Substitutions in an antibody Fv modelled against a Mesorhizobium GFA family protein

The target is a GFA family protein from Mesorhizobium, possibly a single domain of it.

Target sequence: MAHDPIDTLGKATRHNMLVKAECSCGNVRYCRSADLMMVYGGGADPLKLKFDCSRCKPQITITLLEVHPEHLPKRLMIHKPMKIDGKIHWTTERFRG

Starting Fv, with each chain numbered sequentially: VH: DVQLQESGPSLVKPSQTLSLTCSVTGDSVTEGDWSWIRKFPGNRLEYMGYVSYDGITYYNPSLKSRISITRDTSKNQYYLDLNSVTTEDTATYYCANGTLDYWGQGTLVTVSA VL: DIVLTQSPATLSVTPGNSVSLSCRASQSIYEGLHWYQQKSHESPRLLIKYADMLASGIPSRFSGSGSGTDFTLSINSVETEDFGMYFCQQGTNLPYTFGGGTKLEIK

Predicted complex (target, then binder):
Amino acid sequence: MAHDPIDTLGKATRHNMLVKAECSCGNVRYCRSADLMMVYGGGADPLKLKFDCSRCKPQITITLLEVHPEHLPKRLMIHKPMKIDGKIHWTTERFRG
Amino acid sequence: DVQLQESGPSLVKPSQTLSLTCSVTGDSVTEGDWSWIRKFPGNRLEYMGYVSYDGITYYNPSLKSRISITRDTSKNQYYLDLNSVTTEDTATYYCANGTLDYWGQGTLVTVSA
Amino acid sequence: DIVLTQSPATLSVTPGNSVSLSCRASQSIYEGLHWYQQKSHESPRLLIKYADMLASGIPSRFSGSGSGTDFTLSINSVETEDFGMYFCQQGTNLPYTFGGGTKLEIK
Repeated sequence: MAHDPIDTLGKATRHNMLVKAECSCGNVRYCRSADLMMVYGGGADPLKLKFDCSRCKPQITITLLEVHPEHLPKRLMIHKPMKIDGKIHWTTERFRG
Repeated sequence: DVQLQESGPSLVKPSQTLSLTCSVTGDSVTEGDWSWIRKFPGNRLEYMGYVSYDGITYYNPSLKSRISITRDTSKNQYYLDLNSVTTEDTATYYCANGTLDYWGQGTLVTVSA
Repeated sequence: DIVLTQSPATLSVTPGNSVSLSCRASQSIYEGLHWYQQKSHESPRLLIKYADMLASGIPSRFSGSGSGTDFTLSINSVETEDFGMYFCQQGTNLPYTFGGGTKLEIK
């Protein structure tokens, strides 16, 4: 019986999940839960994270994904937040698992 | 498995440029971030900076404009240049991947007249 | 820069006993604290990532705890191969910073 909701970044990280953010303008970004956890905290709800799309001011749909190589894009790019001087900067890297 | 190996001179004179090479196998320098870290006598570790997969760099402000990290994607190598060294730059230098879970063996560089 | 303060600087222990090492951050780093072991003439070896997650290949006698500013590395039933230096490292803010280290030595 699976009655254990993944409602924190800490739980998502233990399950090695990705956070997919989909902008109404069609932009899609993938993040590792662990990378988000180091910036937002393990107690944060991944579905309530705020992602920027400054041009569109859009509705963002957030989805948690298990890593299944067959179901992910072949060359998936991961967006990673890093704090520099108290500000969050985003970098990109290829997903490796 | 990812492997990193540092190479370069073990002795550099003050005011010269310290230049090191990190050779990467089992991974591509065009993917992810690639770091330099150094360990001073007395066991103090200092993160020096990285070069990212797209060529963007980050440098520790403590090193200001003295540091340069570059890469050669055709050789799968990345490099550290540290200008105007003093004896205070004597340390063991490590290359590492962006998440710091793979490290080279380290190379001791002594700055001495 | 975020300062990581490790205590004690040196910890003497008889093999078979358990120990705890402390790392305190100057500001909240959430779960972004990692632990490394470094023995003489070796590179650092990742032990614990994200405060409490055991790295691949690390014995289960190692464990980590904490979040925010106070972190602990625990070694249950210390073995002779565990003696050496231990460093904490924060990965939340650039530049990444390391603690000053704890030397674990035989009593």

All structures and binding effects described here are inferred by computation rather than observed.

Step 1. After E to D at position 31 of the light chain, the binder is predicted to hold the target more loosely than the parent sequence does. In CDR-L1, light E31 rests against target M37 and hydrogen bonds to the backbone of target G42. Aspartate keeps the charge but is one methylene shorter, so it may fall short of these partners in this pose. The variant has no reliable pose in which to check this, and it is dropped.

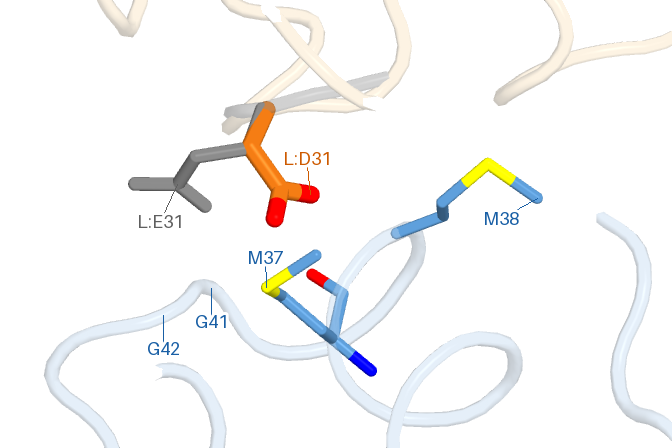
E to D at light position 31, laid onto the parent pose near target M37, M38, G41 and G42, with the old side chain gray, the new one orange and target residues blue. Here and below, any dashes link polar atoms that lie close in one sampled model; the text counts only contacts that most of the models share.

Step 2. The substitutions are Y to K at heavy position 53 and N to L at light position 93, and the predicted verdict is destabilizing for binding. Heavy Y53, in CDR-H2, lies against target M77, T92 and E93, while light N93, in CDR-L3, touches target K83. Lysine replaces a flat ring with a flexible, charged chain, and leucine removes a polar amide. Either could be responsible, and the variant cannot be placed with confidence. Neither is kept.

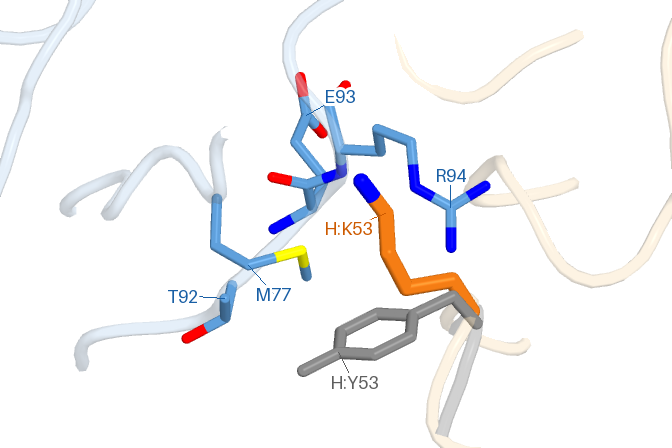
Y to K at heavy position 53, laid onto the parent pose near target M77, T92, E93 and R94.

Step 3. For D to N at heavy position 27, the computed affinity declines. Heavy D27, in CDR-H1, forms a salt bridge with target R96. Asparagine is nearly the same shape but uncharged, which suggests that the negative charge is what matters here. No dependable pose emerges, and the aspartate stays.

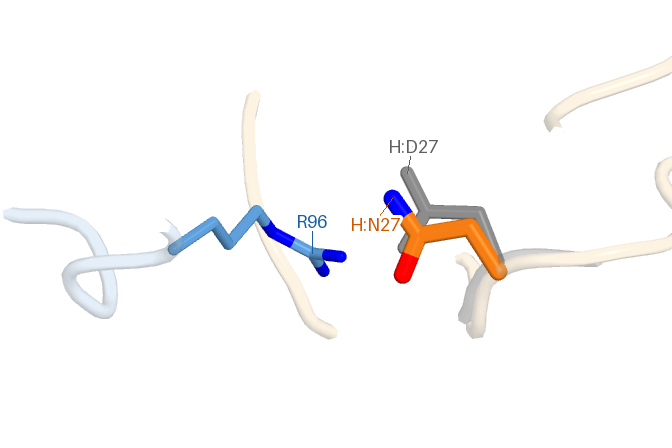
D to N at heavy position 27, laid onto the parent pose near target R96.

Step 4. Where Y to F at heavy position 53 is made together with Y to D at light position 30, the modelled affinity slips. Phenylalanine keeps the ring that meets target M77, T92 and E93 but lacks the hydroxyl. In CDR-L1, aspartate puts a small charged group where light Y30 covers target V39, Y40 and G41. The latter is the more drastic chemical change, but the two effects are not separated and the pose is uncertain. Both are discarded.

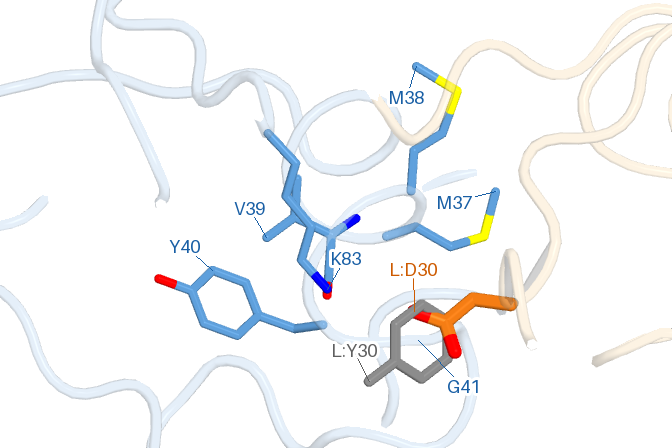
Y to D at light position 30, laid onto the parent pose near target M37 through G41 and K83.

Step 5. In this model, D to P at heavy position 27 appears to leave the binder worse at binding the target. Proline cannot form the salt bridge with target R96, and it also restricts the loop backbone. Although the variant has no trustworthy pose, the result agrees with step 3 in pointing to a need for the acid. The parent sequence is unchanged.

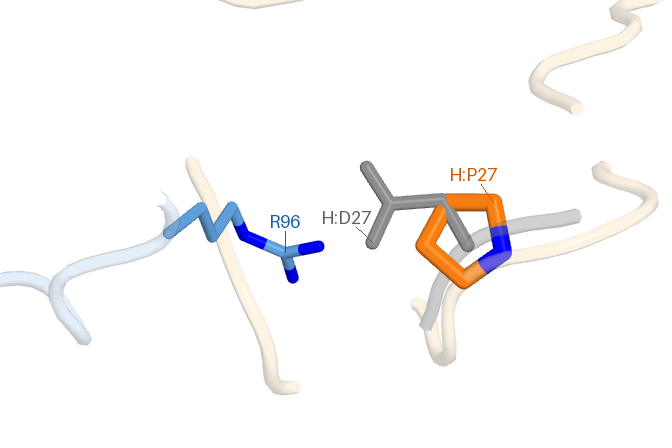
D to P at heavy position 27, laid onto the parent pose near target R96.

Step 6. After Y to H at light position 30 and T to Y at light position 92, the binder is expected to grip the target less tightly than the parent sequence does. Histidine offers a smaller ring to target V39, Y40 and G41. Light T92, in CDR-L3, hydrogen bonds to the backbone of target M38 and makes a main-chain hydrogen bond with target K83. A bulky tyrosine might disturb this close approach, but without a settled pose or single variants the cause remains open. The pair is dropped.

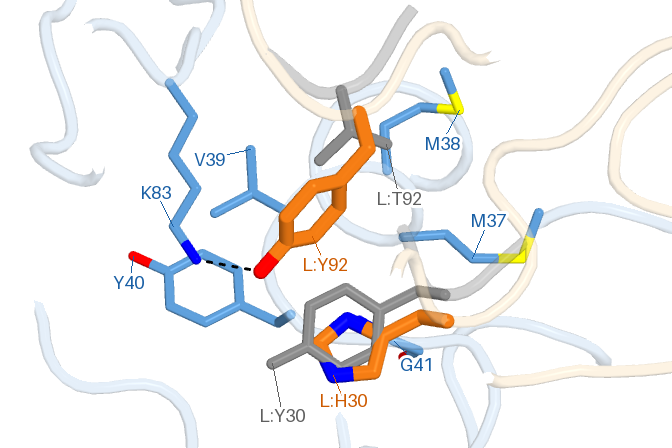
Y to H at light position 30 and T to Y at light position 92, with target M37 through G41 and K83.

Step 7. The substitution is Y to H at heavy position 53, and it is predicted to stabilize binding. Histidine keeps the contacts with target M77 and T92, gives up the one with target E93, and adds a hydrogen bond to the backbone of target T92. A compact ring with a hydrogen-bonding nitrogen seems to suit this strand, a combination that neither the lysine of step 2 nor the phenylalanine of step 4 offers. This variant becomes the parent sequence.

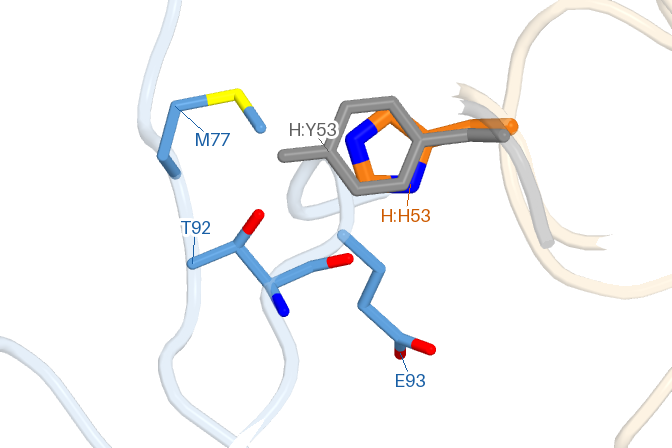
Y to H at heavy position 53, with target M77, T92 and E93.

Step 8. With G to E at heavy position 32 and Y to F at heavy position 50, the predicted affinity improves. In CDR-H1, the glycine only grazes target E93, whereas glutamate lies against it and forms a salt bridge with target R96. In CDR-H2, heavy Y50 scarcely reaches target M82, whereas phenylalanine packs against it, a good nonpolar match. The pose also shifts. Heavy D27 gains a salt bridge with target R75, heavy D33 and H53 meet target T91, and heavy D33 no longer sits near the like charge of target E93. Light Y30 loses contact with target V39 and Y40. The gain cannot be assigned to either substitution alone, and both are carried forward.

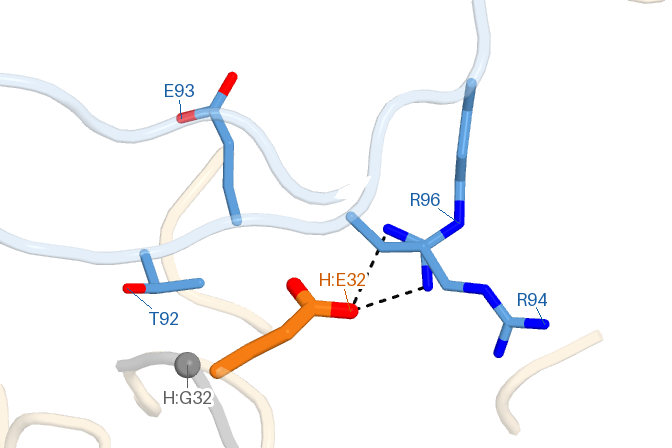
G to E at heavy position 32, with the old binder laid onto the new pose near target T92, E93, R94 and R96.

Step 9. Where F to I at heavy position 50 is combined with S to W at heavy position 52, the computed affinity falls sharply. Isoleucine replaces the ring on target M82 with a shorter, branched side chain. Heavy S52, also in CDR-H2, only brushes target H89, and there may be no room for tryptophan. Lost packing and crowding are both plausible, but no reliable pose distinguishes them. Neither substitution is retained.

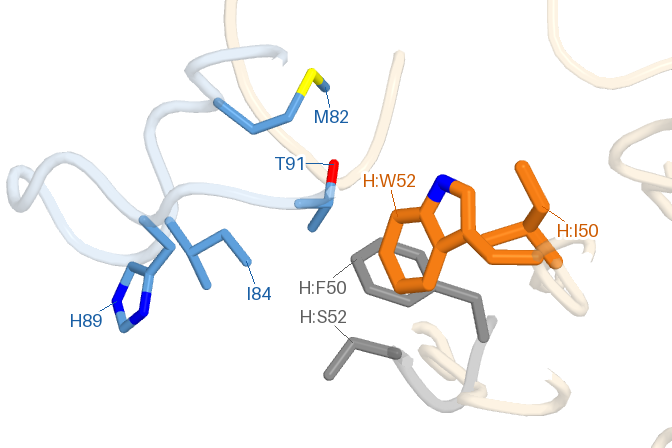
F to I at heavy position 50 and S to W at heavy position 52, with target M82, I84, H89 and T91.

Step 10. In this model, E to D at heavy position 32 with Y to P at light position 96 appears to leave the binder much worse at binding. The shorter acid may not span the distance from target E93 to R96 as glutamate does. Proline removes the CDR-L3 ring that lies on target M82 and constrains that loop. Two contact sites change at once and the pose is undetermined, so neither can be singled out. The parent sequence stands.

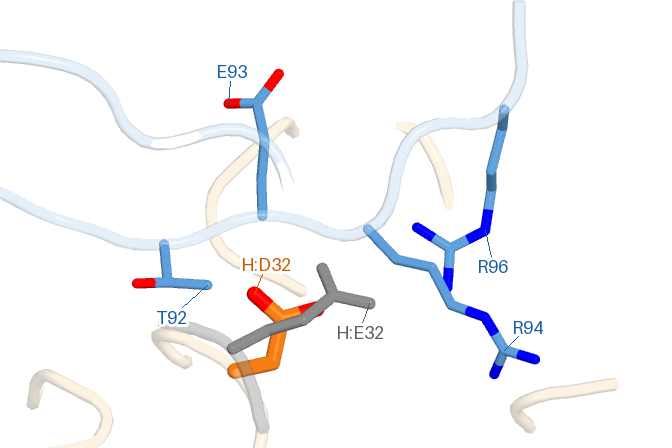
E to D at heavy position 32, laid onto the parent pose near target T92, E93, R94 and R96.

Step 11. After M to L at light position 53 and T to K at light position 92, the binder is predicted to hold the target more tightly than the parent sequence does. In the current pose, light M53 in CDR-L2 touches target N16 and light T92 touches target M38, and the new side chains keep the same partners. Leucine is less flexible than methionine, and the slender stem of lysine can lie along a nonpolar neighbor, but the contacts do not explain the gain. Both substitutions enter the parent sequence.

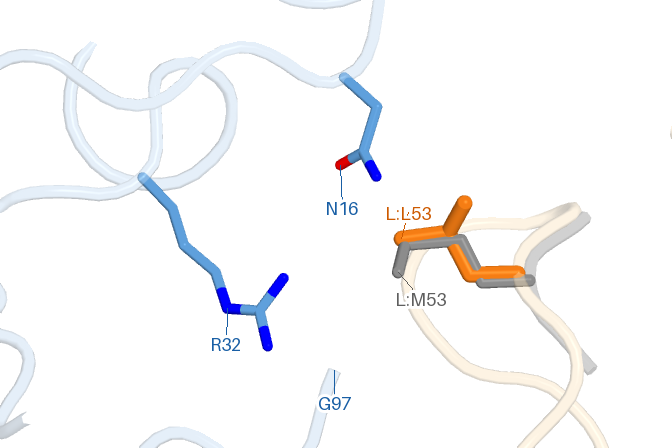
M to L at light position 53, with target N16, R32 and G97.

Step 12. The substitution is D to E at heavy position 27, and the computed verdict is roughly neutral for binding. The longer acid exchanges a salt bridge with target R75 for bridges with target R94 and R96, while heavy F50 loses contact with target T91. Unlike asparagine and proline, glutamate keeps the charge, and this arginine cluster seems to offer it alternative partners. The parent keeps its aspartate.

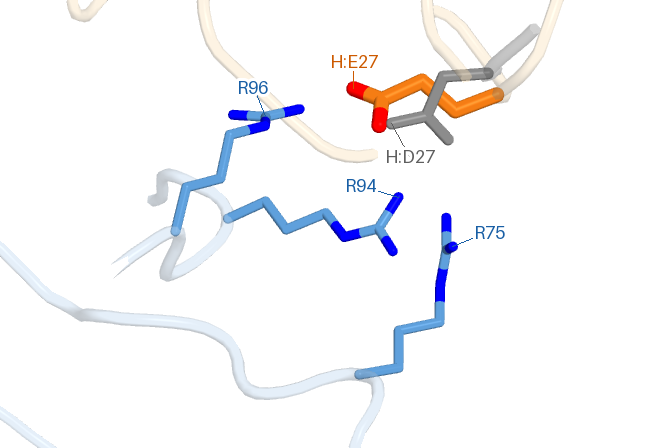
D to E at heavy position 27, with target R75, R94 and R96.

Step 13. For E to D at light position 31, now made in the current parent sequence, the predicted affinity holds about steady. Light E31 here touches target T13, whereas the aspartate touches target M37, and heavy E32 loses contact with target R94. The same substitution is unfavorable in step 1, where the glutamate hydrogen bonds to target G42. That bond is absent from this parent, which may explain why length now matters less. The substitution is not adopted.

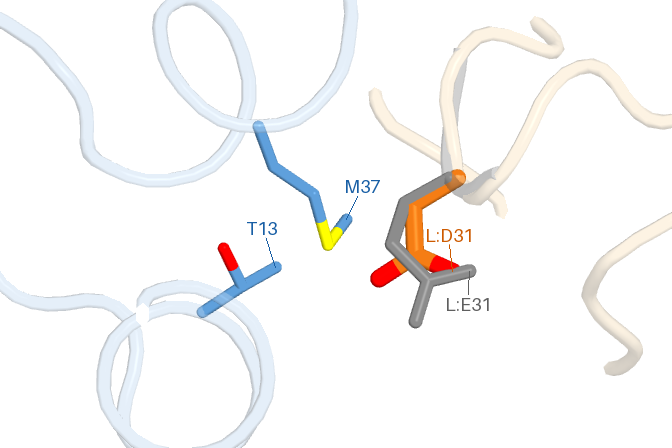
E to D at light position 31, with target T13 and M37.

Step 14. Where T to P at heavy position 99 is made, the modelled affinity is essentially preserved. Both residues rest against target E93 from CDR-H3. This suggests that the contact does not depend on the threonine hydroxyl and that the loop can accommodate proline. With no gain, threonine remains.

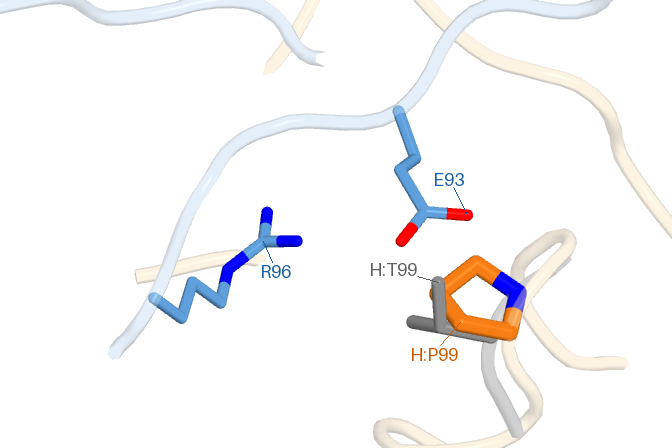
T to P at heavy position 99, with target E93 and R96.

Step 15. In this model, D to E at heavy position 27 with D to F at heavy position 101 appears to leave binding about the same. Heavy E27 keeps the bridge to target R75 and adds one to target R96. In CDR-H3, phenylalanine forfeits the bridge from heavy D101 to target R96 and only skims target E93. Elsewhere, heavy V2 meets target R96, and heavy E32 hydrogen bonds to the backbone of target R94 but nears the like charge of target E93. Heavy D33 loses its hydrogen bond to target T91, heavy F50 leaves target M82, and light Y50 leaves target M38. These gains and losses may cancel, and the pair is not kept.

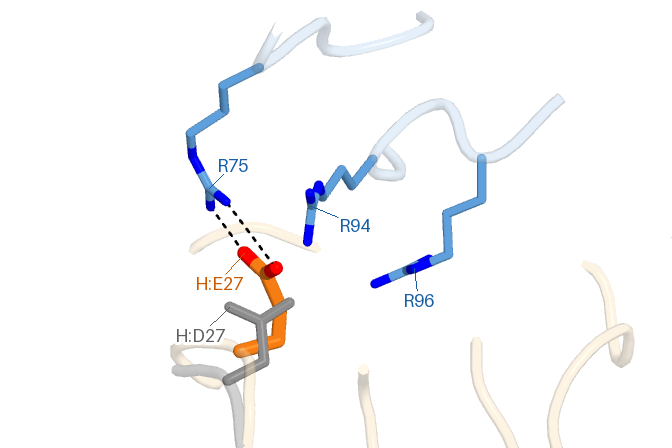
D to E at heavy position 27, with target R75, R94 and R96.

Step 16. After D to E at heavy position 27 and T to P at heavy position 99, the binder is expected to hold the target about as tightly as the parent sequence does. Glutamate again trades target R75 for R94 and R96, and proline keeps the contact with target E93. Each is neutral alone, in steps 12 and 14, and combining them reveals no benefit. Neither is carried forward.

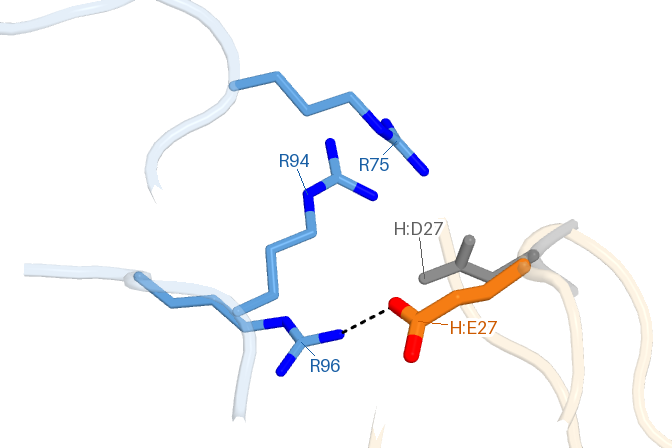
D to E at heavy position 27, with target R75, R94 and R96.

The best design overall is that of step 11. It carries G to E at position 32, Y to F at 50 and Y to H at 53 in the heavy chain, and M to L at 53 and T to K at 92 in the light chain. It is predicted to bind far better than the starting Fv, although its modelled interface is only moderately certain.

Final sequence: VH: DVQLQESGPSLVKPSQTLSLTCSVTGDSVTEEDWSWIRKFPGNRLEYMGFVSHDGITYYNPSLKSRISITRDTSKNQYYLDLNSVTTEDTATYYCANGTLDYWGQGTLVTVSA VL: DIVLTQSPATLSVTPGNSVSLSCRASQSIYEGLHWYQQKSHESPRLLIKYADLLASGIPSRFSGSGSGTDFTLSINSVETEDFGMYFCQQGKNLPYTFGGGTKLEIK

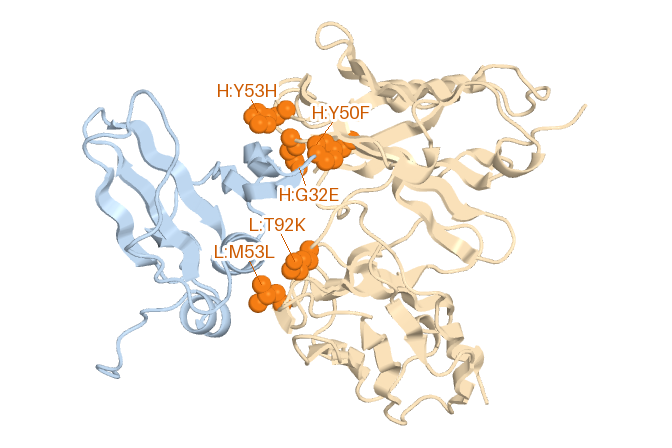
The final complex, with the target pale blue, the binder pale orange and side chains that differ from the start shown as orange spheres.

Against this target, the predictions favor acidic side chains facing its arginines. Heavy D27 and E31 pair with target R75, and heavy E32 and D101 with target R96. Either acid serves at heavy position 27, while the bridge from heavy D101 appears expendable when heavy E27 is present. The target strand at T91 and T92 suits compact hydrogen-bonding residues, namely heavy D33 and H53, with the histidine being the only gain traced to a single substitution.

The target's nonpolar residues are matched by rings and aliphatic side chains. Heavy F50 and Y58 and light L94 and Y96 cover target M82 and I84, while light Y30, Y50 and K92 cover target M37 and M38. Light position 31 and heavy position 99 tolerate the replacements tried in the final background.

The clearest thing to avoid is removing the charge at heavy position 27. On the weaker evidence of paired substitutions, the predictions also disfavor losing the rings at heavy 50 or light 96, shortening heavy E32, replacing light Y30 with a smaller polar residue, and placing a large aromatic side chain at heavy 52 or light 92.